Edits to a minibinder against a Flavobacteriales OmpH family protein

The surface covered by the binder runs along the helices of an OmpH family outer membrane protein from Flavobacteriales, where aromatic and aliphatic side chains lie among glutamates and glutamines. All structures and binding outcomes described here are computed, and none is measured.

Target sequence: MKRIVSMLFLVMAFGTNAQQKIGHVNSQKLLDTLSSYKEAGKKLEQKKSEEIAKYQTLEKAFQAEYNKLMEEAPEMPKLMLEQEQQKLMVKQQELENFEPEMTRKLQMYQQQYMEPILERTQKAIAIVAERKKINYIFDETVSLYFKGGIDCTAEVMTELLKLDAEAMKNK

Starting binder, 69 residues: DEFVREAVERVARRHQRALEEFAAQGGAGDPLKYLSLENFLAFVADVQIAMEARKGRRRKQLEDFLGRS

Here is the predicted structure of the unmutated complex.
């Protein structure tokens, strides 16, 4: 009985030191198929477009005032010219204040919409890796070359759809 | 144009920092964060380049206007 148990431990030890498994996923195929990723991308693009439109409105207002001022300035009373110059400087300040705020908002929208999806995707990859005893899973889209390995894309997609459906139930 | 060359260099530096952050995290641990970050950094860089160019033009317009008075 002790020799049989000792041989079983030896076999299990050899199994744990066997050749390491390497897997791969196509992250683009995962995300392109995932409806929650498509919806998040659509929301992000809408927010990007809204912010860019706000900036363009402010920029157009500055250019319109500048063009008016350049056309009218030679015949404008001095006090009126100073008032129009002050208006133009205020519009410039508004744009300079808006620019860093726009950047911060876009970063916030990116994190808000995309981070939960990327976290669920990483979790799905980890679940599949543990189940199949795969030590390394790389992304095909950032690889210069590969041959062989275990293609985990379909299994990861199955797990990801489960996690995504569960997240939708909890809102 | 010098402005365009500088913009290209800024984009390249941002890509390099993104790759360094990915490598600092072990390179294999979170490739999907790297991909999303790279796309976001490229977008932000394009927007920042456009805004900087427009800011420069507006500042020159104001300087020219003040210089004529």

Each variant is compared with the parent sequence, the best design up to that point. The first parent is the starting binder, which has no reliable predicted placement on the target. Edits always refer to binder residues.

1. The K33→Q, Q48→E variant is predicted to bind about as strongly as the parent sequence. Both positions lie in the binder's second helix. The new E48 rests against target T103, while binder Q33 finds no lasting partner. Neither edit is kept.

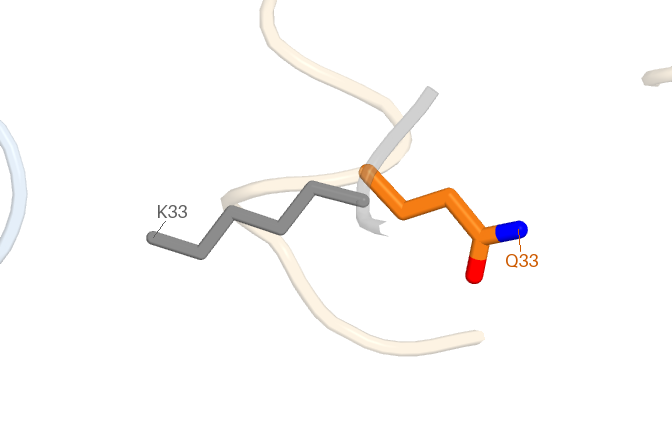
K33→Q is shown with the old binder laid onto the new pose, the old side chain gray and the new one orange; target residues, blue in close-ups, are too distant to appear here. Each close-up shows one of several predicted models, with close polar atoms joined by dashes; the text counts only contacts that most of the models share.

2. The expected effect of L66→F on affinity is strongly beneficial. Near the end of the second helix, the phenylalanine settles among target L69, L81, Q85 and L88. A large aromatic ring suits this leucine-rich patch and may anchor a binder that previously lacked a defined position. This variant becomes the parent sequence.

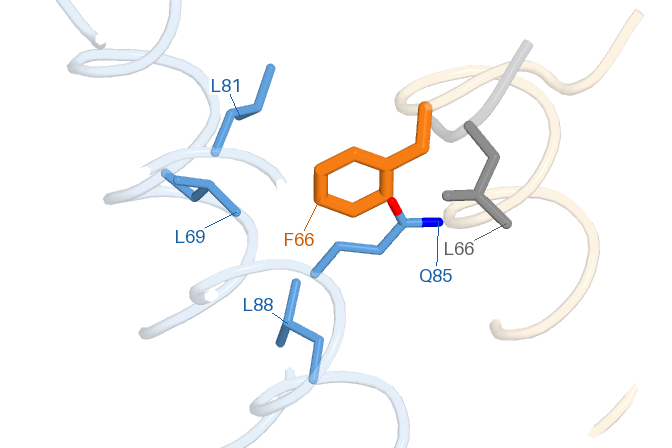
L66→F is shown with target L69, L81, Q85 and L88.

3. With V47→E and Q61→M, predicted binding goes up sharply. Position 47, in the second helix, exchanges contact with target M102 for packing against K48 and I52, where the lysine may favor an acidic neighbor, although no salt bridge is modelled. Farther along, methionine gives up the glutamine's hydrogen bond to target Q63 but retains the packing and backbone hydrogen bond with target Y66. Binder F40 also gains contact with target T103, and binder F43 with target L44 and E45. Both edits are carried forward, and neither can be credited alone.

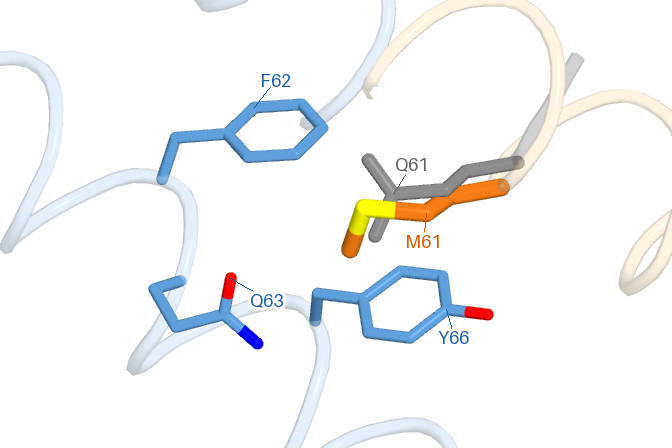
Q61→M is shown with target F62, Q63 and Y66.

4. With L35→Q and F66→L in place, the binder is predicted to bind far worse, and its placement becomes uncertain. In the parent sequence, L35 only grazes target S27 and Q28, whereas F66 occupies the leucine-rich patch. The smaller side chain at 66, the polar one at 35, or both could be responsible. The edits are discarded.

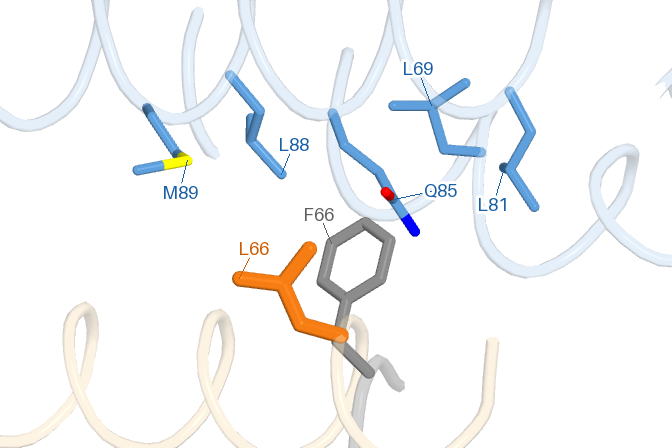
F66→L is shown with target L69, L81, Q85, L88 and M89.

5. Introducing F65→G is expected to leave binding roughly intact. The ring lies against target Y66, L69, M70 and A73, while glycine merely brushes Y66 and M70. New contacts from binder L35 to target Q28 and from binder F66 to target M70 may offset the loss. The parent sequence retains F65.

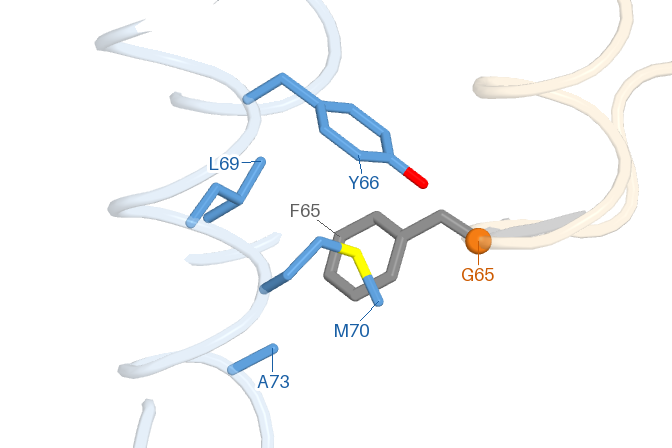
F65→G is shown with target Y66, L69, M70 and A73.

6. Following E47→Y and M51→I, the binder is predicted to bind much less tightly, with no dependable placement. Binder E47 normally meets target K48 and I52, and M51 nestles among target Y55, F98, E99 and M102. Branched isoleucine may fit there less well than flexible methionine, or tyrosine may crowd its own site. Neither edit is adopted.

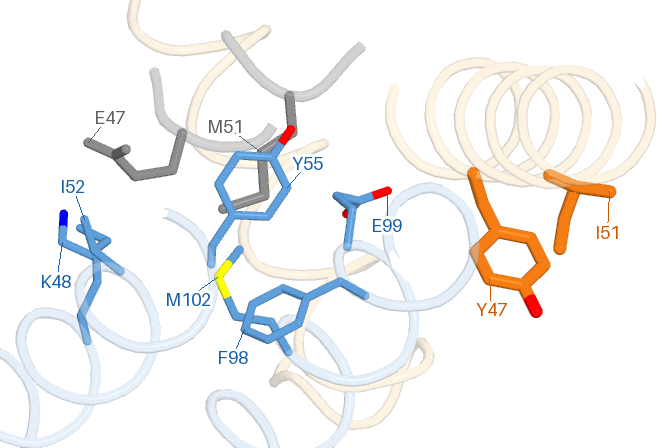
M51→I and E47→Y are laid onto the parent's pose, with target K48, I52, Y55, F98, E99 and M102.

7. The F43→H, E47→V variant is predicted to bind far less strongly and cannot be placed reliably. Binder F43 packs against target L44, E45 and K48, with a backbone hydrogen bond to K48, a residue that binder E47 also touches. The more polar histidine may cover this surface poorly, while valine removes the charge beside the lysine. Both edits are dropped.

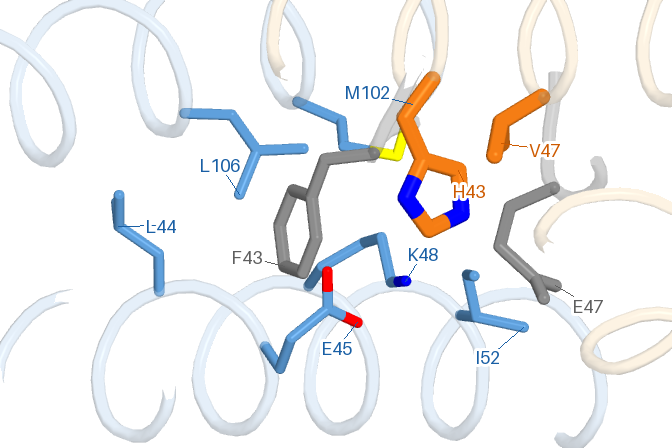
F43→H and E47→V are shown with target L44, E45, K48, I52, M102 and L106.

8. The computed effect of F65→L on affinity is strongly detrimental. Replacing the ring that covers target Y66, L69, M70 and A73 leaves the complex poorly defined. Because glycine is tolerated here in variant 5, lost packing does not explain the result. F65 stays.

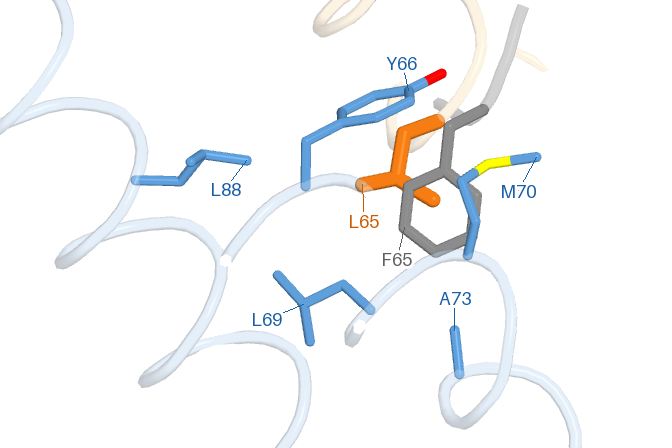
F65→L is shown with target Y66, L69, M70, A73 and L88.

9. With L32→I and R58→K, predicted binding falls steeply and no clear placement remains. Binder L32 contacts target T121 and Q122. Binder R58 forms a salt bridge with target E59, hydrogen-bonds to Y55 and Q92, and lies against F62, Q92 and L95. Lysine keeps the charge but lacks the broad guanidinium group that probably supports this network, though the change at 32 may also contribute. The parent sequence stands.

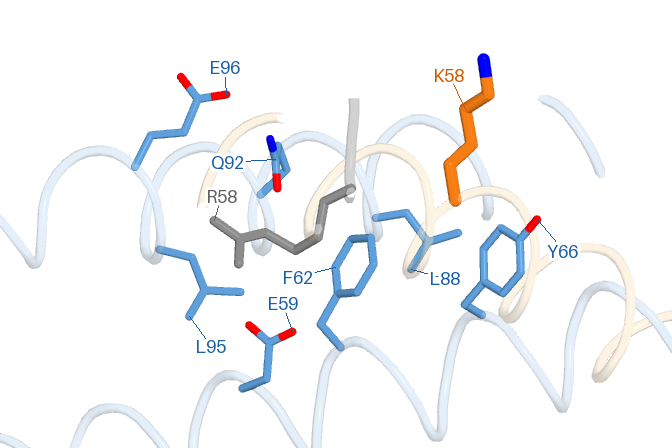
R58→K is laid onto the parent's pose, with target E59, F62, Y66, L88, Q92, L95 and E96.

10. With K55→R in place, the binder is expected to bind far worse, and it loses its defined position. The lysine rests against target E96. Arginine should also suit an acidic neighbor, so the contacts offer no clear cause. The edit is not kept.

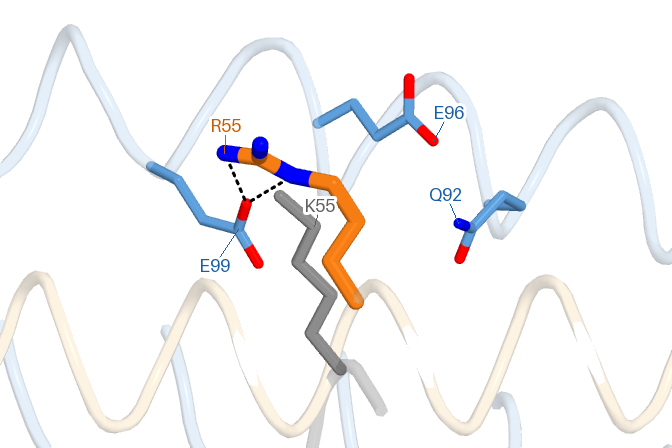
K55→R is shown with target Q92, E96 and E99.

11. Introducing R59→E is predicted to leave binding about the same. A salt bridge with target E96 gives way to two negative charges close together. Tolerance of this reversal suggests that the bridge contributes little, perhaps because water screens it. The parent sequence keeps R59.

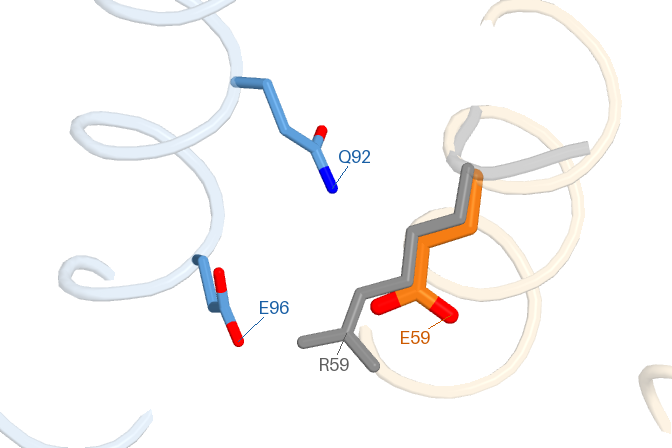
R59→E is shown with target Q92 and E96.

12. Following K55→S and S69→R, the binder is expected to bind about as tightly as the parent sequence. Serine replaces the lysine's packing against target E96 with hydrogen bonds to Q92 and E96. In the terminal loop, arginine skims target K78 and L81, where S69 has no stable contact. Binder M61 loses its backbone hydrogen bond to target Y66, so gains and losses may cancel. Neither edit is carried forward.

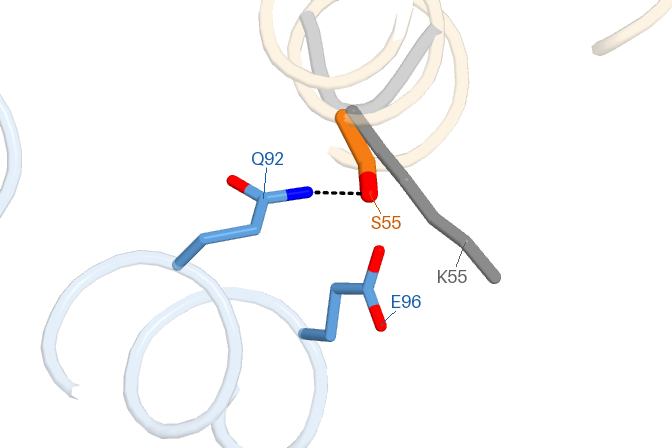
K55→S is shown with target Q92 and E96.

13. The L62→G, R68→V variant is predicted to bind much less strongly, with an uncertain placement. Binder L62 sits among target F62, L88 and Q92, while R68, in the terminal loop, has no steady partner. Glycine removes hydrophobic packing and tends to destabilize helices, making it the likelier cause, although it is not isolated. Both edits are discarded.

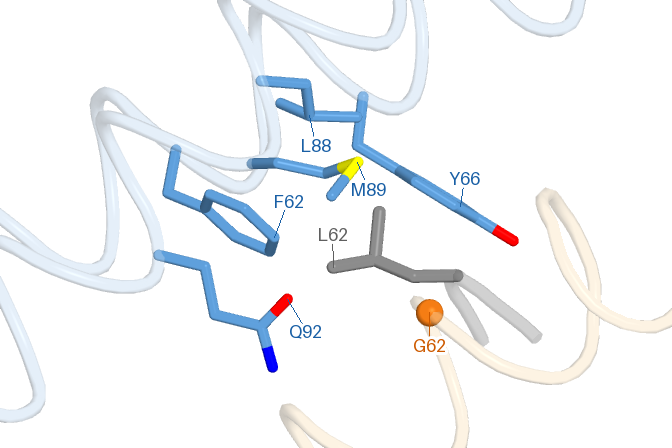
L62→G is shown with target F62, Y66, L88, M89 and Q92.

14. The expected effect of F40→V and F66→K on affinity is detrimental. Valine still reaches target L106, Q107 and Q110 but not T103, and binder S36 loses its backbone hydrogen bond to Q110. Lysine makes no lasting contact, plausibly because its charge is ill suited to the leucine-rich patch. Binder F65 shifts from target Y66 to L81 and Q85, perhaps partly filling the vacancy. The parent sequence is unchanged.

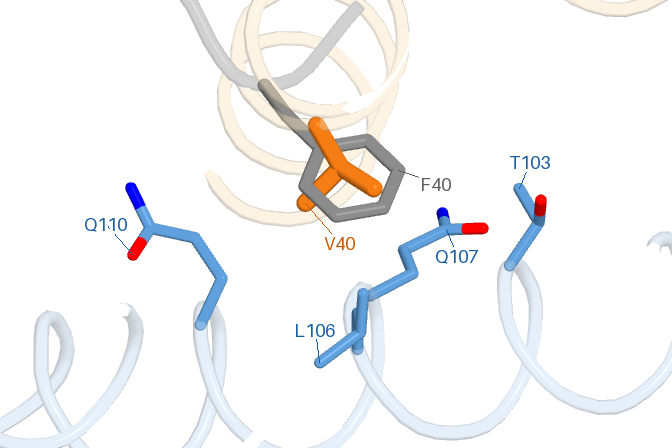
F40→V is shown with target T103, L106, Q107 and Q110.

15. With F66→L alone, predicted binding stays about level. Leucine touches target Q85 and M89 in place of the ring's L69, L81, Q85 and L88. Binder F65 gains contact with target Q85, and binder M61 loses its backbone hydrogen bond to target Y66. Phenylalanine thus seems to matter less once binder E47 and M61 are present, and the loss in variant 4 probably involves L35→Q, alone or in combination. F66 is retained.

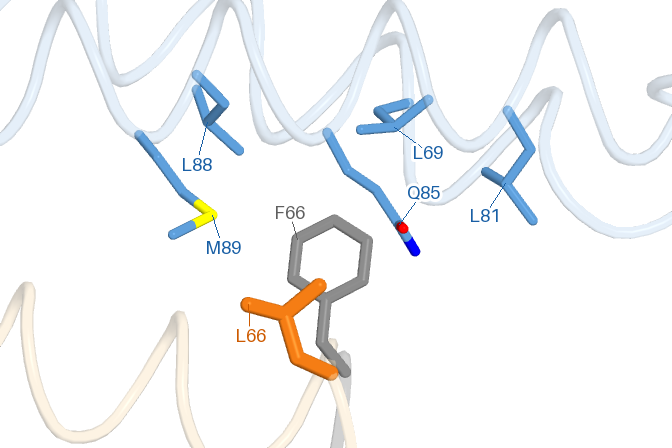
F66→L is shown with target L69, L81, Q85, L88 and M89.

16. With F43→L and E47→I in place, the binder is predicted to bind about equally well. Leucine preserves the packing against target L44 and K48 and the backbone hydrogen bond, but loses E45. Isoleucine keeps target K48 and I52 and adds M102. Binder D46 now forms a salt bridge with target K48, possibly standing in for the lost glutamate. Binder P31 also meets target D139 and binder N39 hydrogen-bonds to target Y37, while binder L32 leaves target Q122. The edits are not adopted.

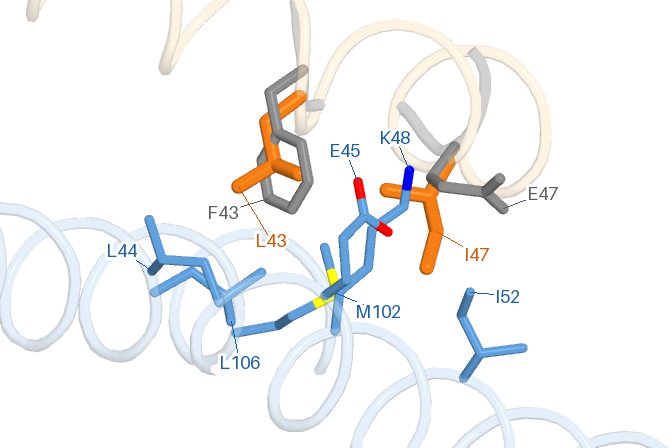
F43→L and E47→I are shown with target L44, E45, K48, I52, M102 and L106.

17. Following F43→R and M61→G, the binder is predicted to bind far less tightly and has no settled position. Arginine would put a positive charge near target K48, where phenylalanine provides nonpolar packing. Glycine removes the side chain lying against target Y66 and may loosen the helix. Either could account for the loss, and neither is kept.

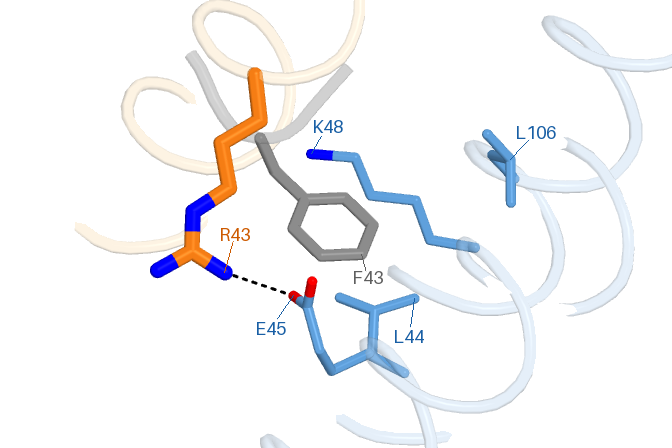
F43→R is shown with target L44, E45, K48 and L106.

The best design overall is variant 3, carrying V47→E, Q61→M and L66→F. It has a confidently modelled interface and is predicted to bind far better than the starting binder.

Final sequence: DEFVREAVERVARRHQRALEEFAAQGGAGDPLKYLSLENFLAFVADEQIAMEARKGRRRKMLEDFFGRS

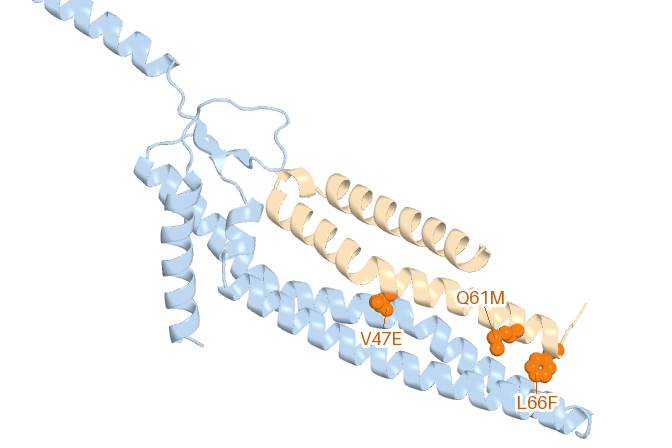
The whole final complex is shown with the target pale blue, the binder pale orange and the side chains that differ from the start as orange spheres.

The predictions favor a long binder helix that presents hydrophobic side chains along the target's helices. Toward one end, binder F40 covers target T103 and L106, and binder F43 covers target L44 and K48. Glutamate at 47 and methionine at 61 are favored as a pair, though isoleucine at 47 with leucine at 43 serves about as well. In the middle, binder M51 lies among target Y55, F98 and M102, and binder R58 supplies the main polar network, with target Y55, E59 and Q92. At the other end, binder L62 meets target F62 and L88, and position 66 favors a hydrophobic residue for the leucine-rich patch, with phenylalanine the safer choice. The salt bridge from binder position 59 appears dispensable.

The predictions disfavor variants with histidine or arginine at binder position 43, glycine at 61 or 62, lysine at 58 or 66, valine at 40, isoleucine at 51 or glutamine at 35, although each comes with a second edit that may share responsibility. K55→R and F65→L each sharply lower predicted binding on their own, so chemical similarity does not make an edit safe at this interface.